# Side-chain swaps in a minibinder against a GIY-YIG domain-containing protein

The target was a GIY-YIG domain-containing protein from Flavobacteriaceae.

Target sequence: MEVQFDETSLEQKFKEAENILLNSENITLVEYEDFNYESFDKYNQELLKMISQKPIVYCIWTGPSQKELQYKYIGHVGKKYSRQRLRNHLTKKHERTGAQLKNTIKALSEKYVVGISFIRTEPHYMRKALEDWLIDNNSKNLDWNISGRRKMKNT

Starting minibinder: GREEYREKLREQFDKNFDEHADDKDDDDKEEFKEMLQEILDAYYEMFDDVENEDDEEEYQEILDEFAEELAEFFAGVEKDEKEDEEEEEEERRQ

This is the structural model for those sequences.
């Protein structure tokens, strides 16, 4: 037995989301003063508030400057844990244990800046499908996702 | 030895998960578990990197670091929950 969804209408909405998420005008820069949770929360209060309102799909960007950011990682999270997910990616707790923390530390050590874009999703359960589609559709640029997941089927 | 300390890590993980998961719906519980599992897996890798398999002092250091990391994780989650409760109460007053 099988259920088939209408791919045309789904892809149209996913493409709209992609255009928003991967638009460099929608990036919020992450502010770093010290590398710990307290400093991160102090200097990024507005970002943390914005990402907590609804479930999201988010994108992490890095580059030598605000004008040269390239997207690197796409993930999803519900509204309750969005702030802690971001802390785990982006600020020091322990060097080896943050989700994308090694990549973030390397970027910062090269004097790169870090940015976040996101899109709020409704209904909430669609965020996982949107994330999967975005990763598949953008796999050539998502270096941080590739190190974790995308290569295991075709390489 | 290494296996004994892996069990201690798992016990600490299970205790913290159970203590913080009681009031969560299934979707929140799944995300919460995934985040904690990522931390646990990193600490398992740290044990695998210990050259001397009988170096109990190094294993204990890693276990203590895990406890610290869990404490910081839950402090962040609790802070976020308090901020959300305050925001919901303020919105009701408007």
């Amino acid at each position: 037995m099988e259920v088939q969804f209408d791919e045309t209408s789904l892809e149209q909405k996913f493409k709209e989301a992609e255009n928003i998420l991967l638009n460099s005008e929608n990036i919020t820069l992450v502010e770093y003063e010290d590398f710990n949770y307290e400093s991160f929360d102090k200097y990024n209060q507005e970002l943390l508030k914005m990402i907590s309102q609804k479930p999201i799909v988010y994108c992490i960007w890095t580059g030598p400057s605000q004008k040269e950011l390239q997207y690197k990682y796409i993930g999803h999270v519900g509204k309750k844990y969005s702030r802690q997910r971001l802390r785990n990616h982006l600020t020091k707790k322990h060097e080896r244990t943050g989700a994308q923390l090694k990549n973030t530390i390397k970027a910062l050590s090269e004097k790169y800046v870090v940015g976040i874009s996101f899109i709020r999703t409704e209904p909430h359960y669609m965020r996982k499908a949107l994330e999967d589609w975005l990763i598949d559709n953008n796999s050539k640029n998502l270096d941080w996702n590739i190190s974790g997941r995308r290569k295991m089927k075709n390489t | 030895g290494r296996e004994e300390y892996r069990e201690k890590l798992r016990e600490q993980f299970d205790k913290n998960f159970d203590e913080h998961a009681d009031d969560k719906d299934d979707d929140d519980k799944e995300e919460f578990k995934e985040m904690l599992q990522e931390i646990l897996d990193a600490y398992y890798e740290m044990f695998d990197d210990v050259e001397n398999e009988d170096d109990e002092e190094e294993y204990q250091e890693i276990l203590d670091e895990f406890a610290e990391e869990l404490a910081e994780f839950f402090a962040g989650v609790e802070k976020d929950e308090k901020e959300d409760e305050e925001e919901e109460e303020e919105e009701r007053r408007q």

All structures and effects on binding described here were computed, and none was tested by experiment.

1. The first variant combined A42H in binder helix 2 with D80S in helix 3. A42 had rested against target T97, while D80 formed salt bridges with target R83 and R87. The pair ranked far worse than the starting design and was dropped. H42 added a hydrogen bond to the T97 backbone, and S80 still touched both arginines, but without charge pairing. Either the lost charge or the bulkier histidine could have been responsible.

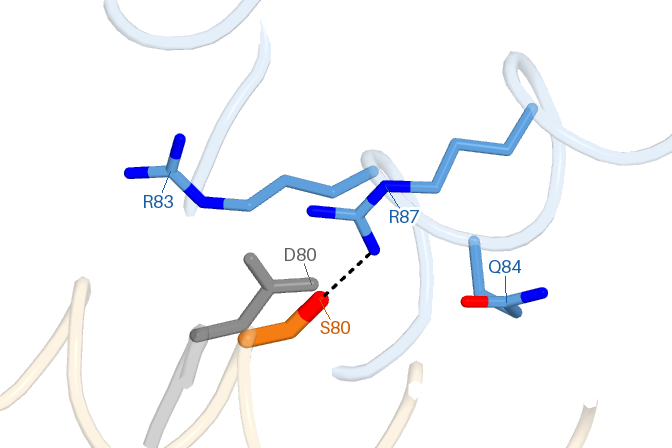
D80S beside target R83, Q84 and R87, with the old side chain gray, the new one orange and target residues blue. Here and below, any dashes link polar atoms that lie close in one sampled model; only those that persist from model to model count as bonds in the text.

2. E31Y, F32L and E38R all fell in helix 2. E31 had touched target V77, G78 and Y81 and paired with R127, F32 lay against Y81, and E38 paired with target R85. This variant scored below the start, which was retained. The binder shifted, both salt bridges disappeared, L32 only grazed Y81, and R38 lay along target T97, G98 and A99. Removing acids that faced arginines was a plausible cause.

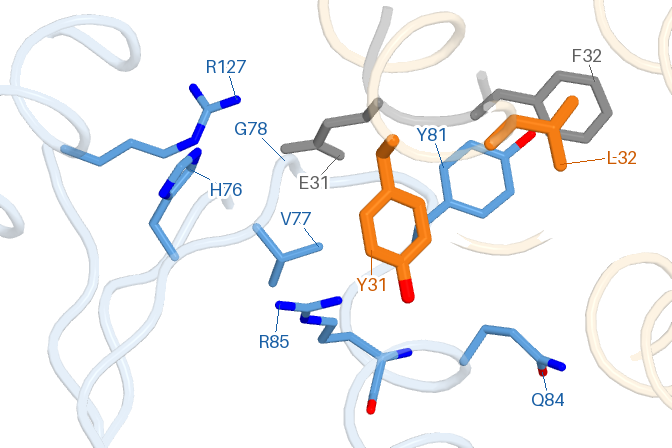
E31Y and F32L near target V77, Y81, R85 and R127.

3. K24F replaced a loop lysine hydrogen-bonded to target Y81, and E72M replaced a helix 3 glutamate lying against target K93. Together they were predicted to be neutral and were not kept. F24 contacted target K80 and Y81, and M72 reached target Y37 as well as K93. The added nonpolar contact may only have offset the polar groups given up.

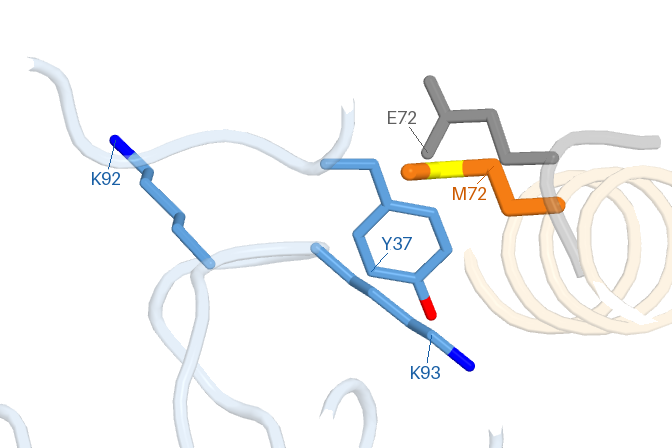
E72M beside target Y37, K92 and K93.

4. E31D and E69D shortened two acids: the helix 2 partner of target R127, and a helix 3 residue that touched target H94 and hydrogen-bonded to T97. The variant ranked better and became the best design so far, carrying both swaps forward. D31 preserved the glutamate's contacts, while D69 lost the T97 hydrogen bond but gained packing and a backbone hydrogen bond with target K92. Binder D27 also paired with target K128. The shorter acids may have allowed a closer fit at unchanged charge.

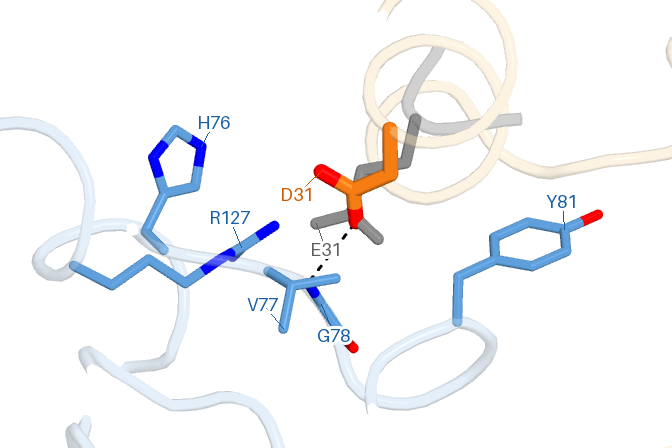
E31D among target V77, G78, Y81 and R127.

5. Next came E45D in helix 2 and D80R. E45 had only brushed target R149, whereas D80 bridged target R83 and R87. The combination was predicted to be strongly deleterious and was discarded. No reliable bound arrangement emerged, so its contacts could not be read. Repulsion from an arginine placed beside two others was a reasonable guess.

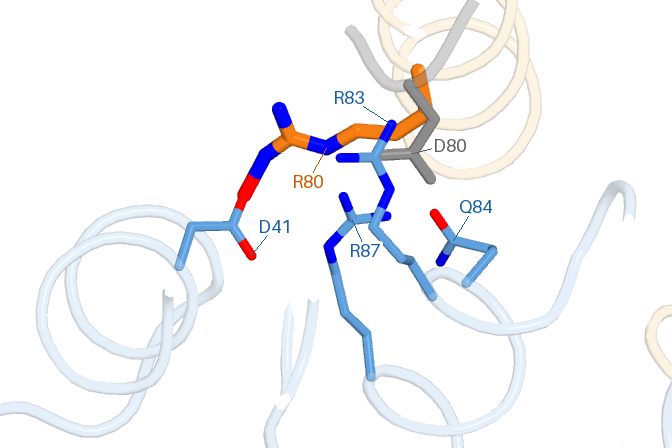
D80R with target D41, R83, Q84 and R87.

6. K24R altered the loop residue that bonded to target Y81 near K80, and D80L put a hydrocarbon in place of the acid facing target R83 and R87. The result scored far below the best design so far. R24 behaved much like the lysine. L80 lay against the arginines but could not pair with their charges, and other salt bridges vanished, including that from binder K79 to target D41. The missing acid seemed the likelier cause.

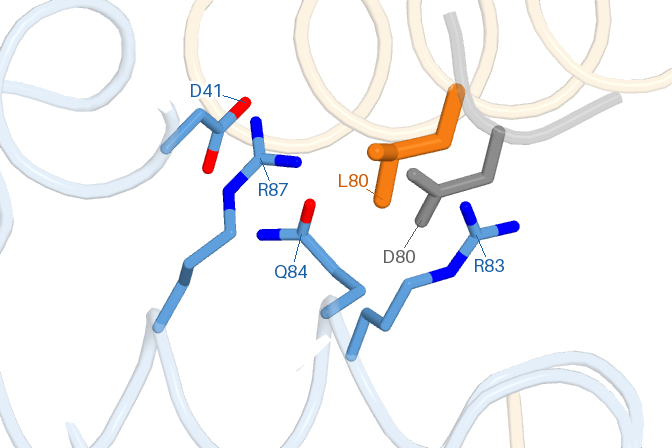
D80L with target D41, R83, Q84 and R87.

7. In helix 2, D31E restored the longer acid opposite target R127, and E34D shortened a salt-bridge partner of target R85. The variant ranked about level with the best design so far and was set aside. E31 held R127 and the target G78 backbone but left Y81, while D34 made no lasting contact. The bridge from position 34 therefore looked dispensable.

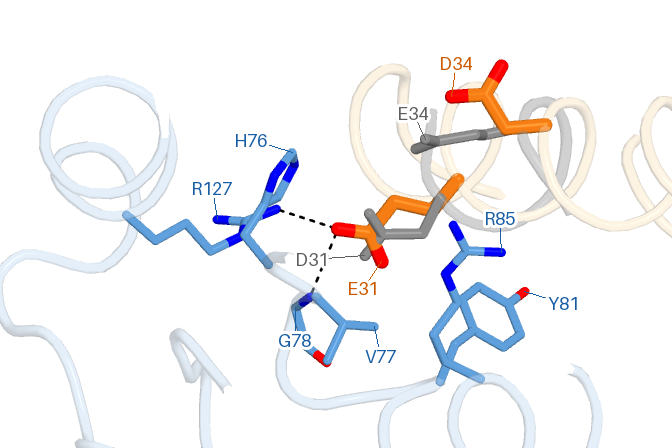
D31E and E34D near target G78, Y81, R85 and R127.

8. Helix 3 received E65I, E72D and D80E. E65 had skimmed target H94 and R96; E72 touched target Y37, paired with K92 and bonded to the K93 backbone; D80 held target R83 and R87. These swaps were expected to hurt and were not adopted. In a shifted pose, I65 met R96, D72 lost the K92 bridge, and E80 paired with R83 but no longer R87. Since both of these acids kept their charge, reach may have mattered too, though the isoleucine could have contributed.

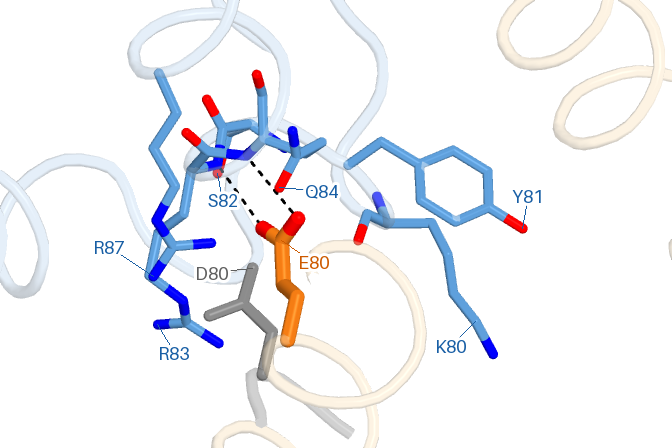
D80E beside target Y81, S82, R83, Q84 and R87.

9. D31H, I39V and F73Y were tried together. D31 had engaged target V77, G78, Y81 and R127, I39 in helix 2 had no stable partner, and F73 in helix 3 rested on target Q84 and N88. The set ranked far worse than the best design so far. H31 retained only Y81, and binder D27 lost its bridges to target R127 and K128. V39 stayed out of contact and Y73 kept the old packing, pointing tentatively to the loss of the acid at 31.

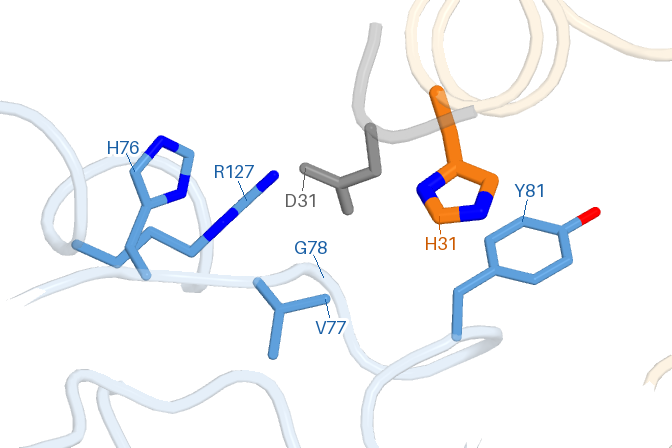
D31H among target V77, G78, Y81 and R127.

10. D31E again lengthened the partner of target R127, now alongside E87I, which replaced a helix 3 residue hydrogen-bonded to target Q53. The predicted effect was neutral, and neither swap was kept. E31 maintained the salt bridge, and I87 had no persistent contact. Position 31 apparently accepted either acid, hinting that E69D mattered more in variant 4, although it was never tried alone.

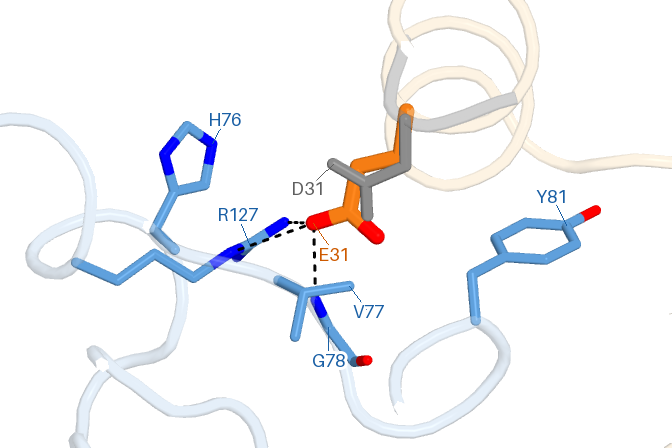
D31E among target V77, G78, Y81 and R127.

11. K24F was paired with E83D in helix 3. Binder K24 had bonded to target Y81, and binder E83 formed a salt bridge with target R83. This variant scored about the same as the best design so far, which stayed in place. Neither new side chain touched the target consistently, suggesting that both original contacts were peripheral.

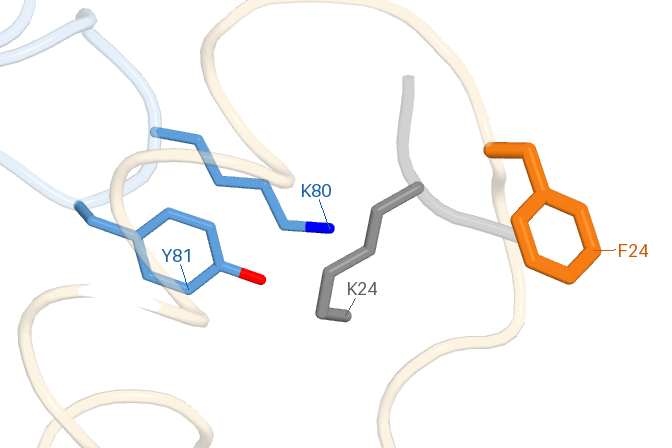
K24F beside target K80 and Y81.

12. The loop swaps K24R and D27E came with M46A in helix 2. K24 had contacted target Y81, D27 bonded to target H124 and paired with R127 and K128, and M46 leaned on target R96. The variant ranked far better, and all three swaps passed into the best design so far. R24 kept the Y81 hydrogen bond, E27 only grazed H124, and A46 still touched R96. Binder D26 newly engaged target K80 and Y81. A rearranged loop or less crowding at R96 may have helped, but with several salt bridges lost, the contacts did not readily explain so large a gain.

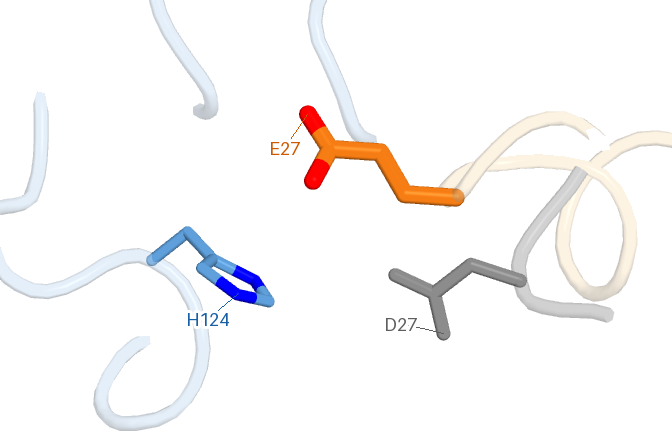
D27E near target H124, with the old binder laid onto the new pose.

13. F73L and G76Q sat a turn apart in helix 3. F73 had lain against target Q84, and G76 made only glancing contact with target Y37, Q84 and R87. The pair was expected to hurt badly and was dropped. L73 still met Q84, and Q76 contacted Y37 and R87 and bonded to target D41, but binder D26 lost its hold on target K80 and Y81. A side chain at the glycine site may have unsettled the fit, or the aromatic ring may have been needed.

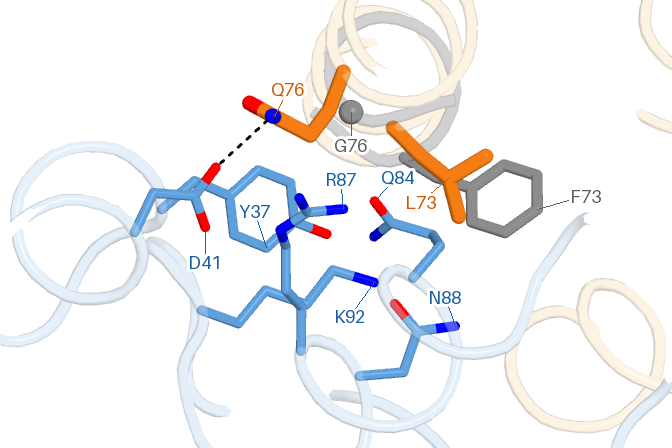
G76Q and F73L near target Y37, D41, Q84 and R87.

14. I39V and Y43V trimmed two helix 2 residues, the first lightly touching target K92 and T97 and the second resting on target R96. They scored far below the best design so far. V39 made the same faint contacts, V43 met T97 instead of R96, and binder D26 again lost its bonds. Valine's smaller size and low helix propensity could have weakened the binder's own packing.

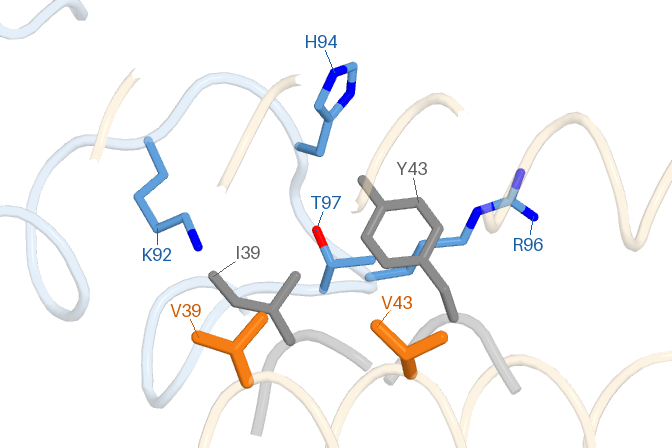
Y43V and I39V near target K92, H94, R96 and T97.

15. R24Q in the loop was combined with D69G and K79H in helix 3. R24 had bonded to target Y81, D69 held target K92 and T97, and binder K79 paired with target D41. The variant was predicted to be deleterious and was not kept. Q24 hydrogen-bonded to target K80 and Y81, but G69 and H79 made only marginal contacts, and binder D26 lost its bonds. The missing salt bridges, and perhaps a flexible glycine within the helix, probably outweighed any gains.

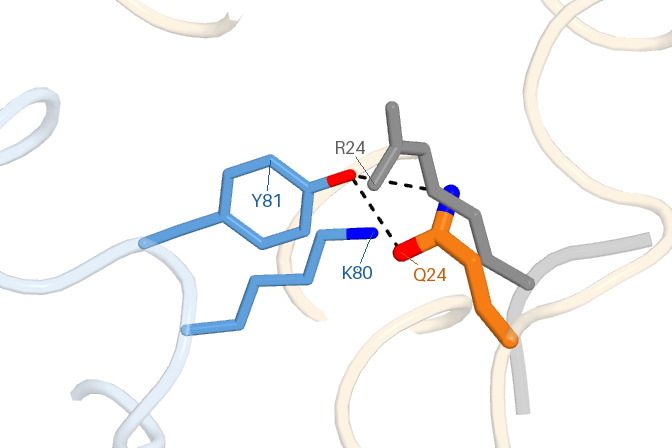
R24Q beside target K80 and Y81, with the old binder laid onto the new pose.

The best design overall was variant 12, carrying K24R, D27E, E31D, M46A and E69D. It ranked far better than the start, and its interface was predicted with confidence.

Final minibinder: GREEYREKLREQFDKNFDEHADDRDDEDKEDFKEMLQEILDAYYEAFDDVENEDDEEEYQEILDEFAEDLAEFFAGVEKDEKEDEEEEEEERRQ

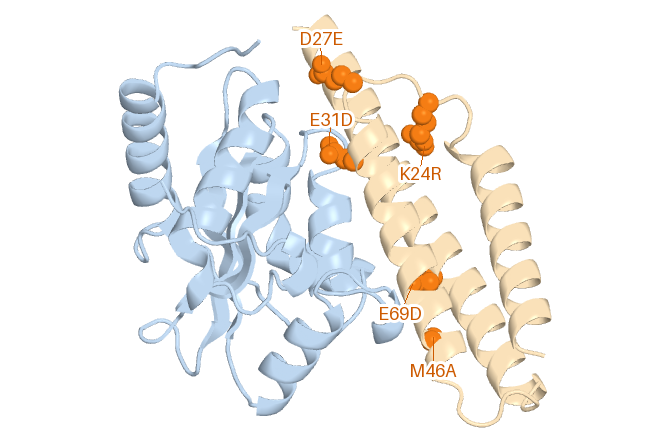
The final complex, with the target pale blue, the binder pale orange and side chains that differ from the start as orange spheres.

The predictions favored a binder that met this target's basic surface with well-placed acids: aspartate at 80 for target R83 and R87, either acid at 31 for target R127 and the G78 backbone, and aspartate at 69 for target K92 and T97. In the final model, binder D26 and E38 also paired with target K80 and R85, respectively, and binder K79 with target D41. Binder F32, M35, F73 and V77 supplied nonpolar packing around target Y81 and Q84, while Y43 and a small A46 met target R96. Binder positions 24, 34, 83 and 87 appeared more tolerant.

The predictions disfavored variants that replaced D80, removed the acid at 31 or 69, put valines at both 39 and 43, or enlarged G76 while trimming F73, even when new contacts appeared. Because no swap was made alone, these preferences remained inferences from combinations.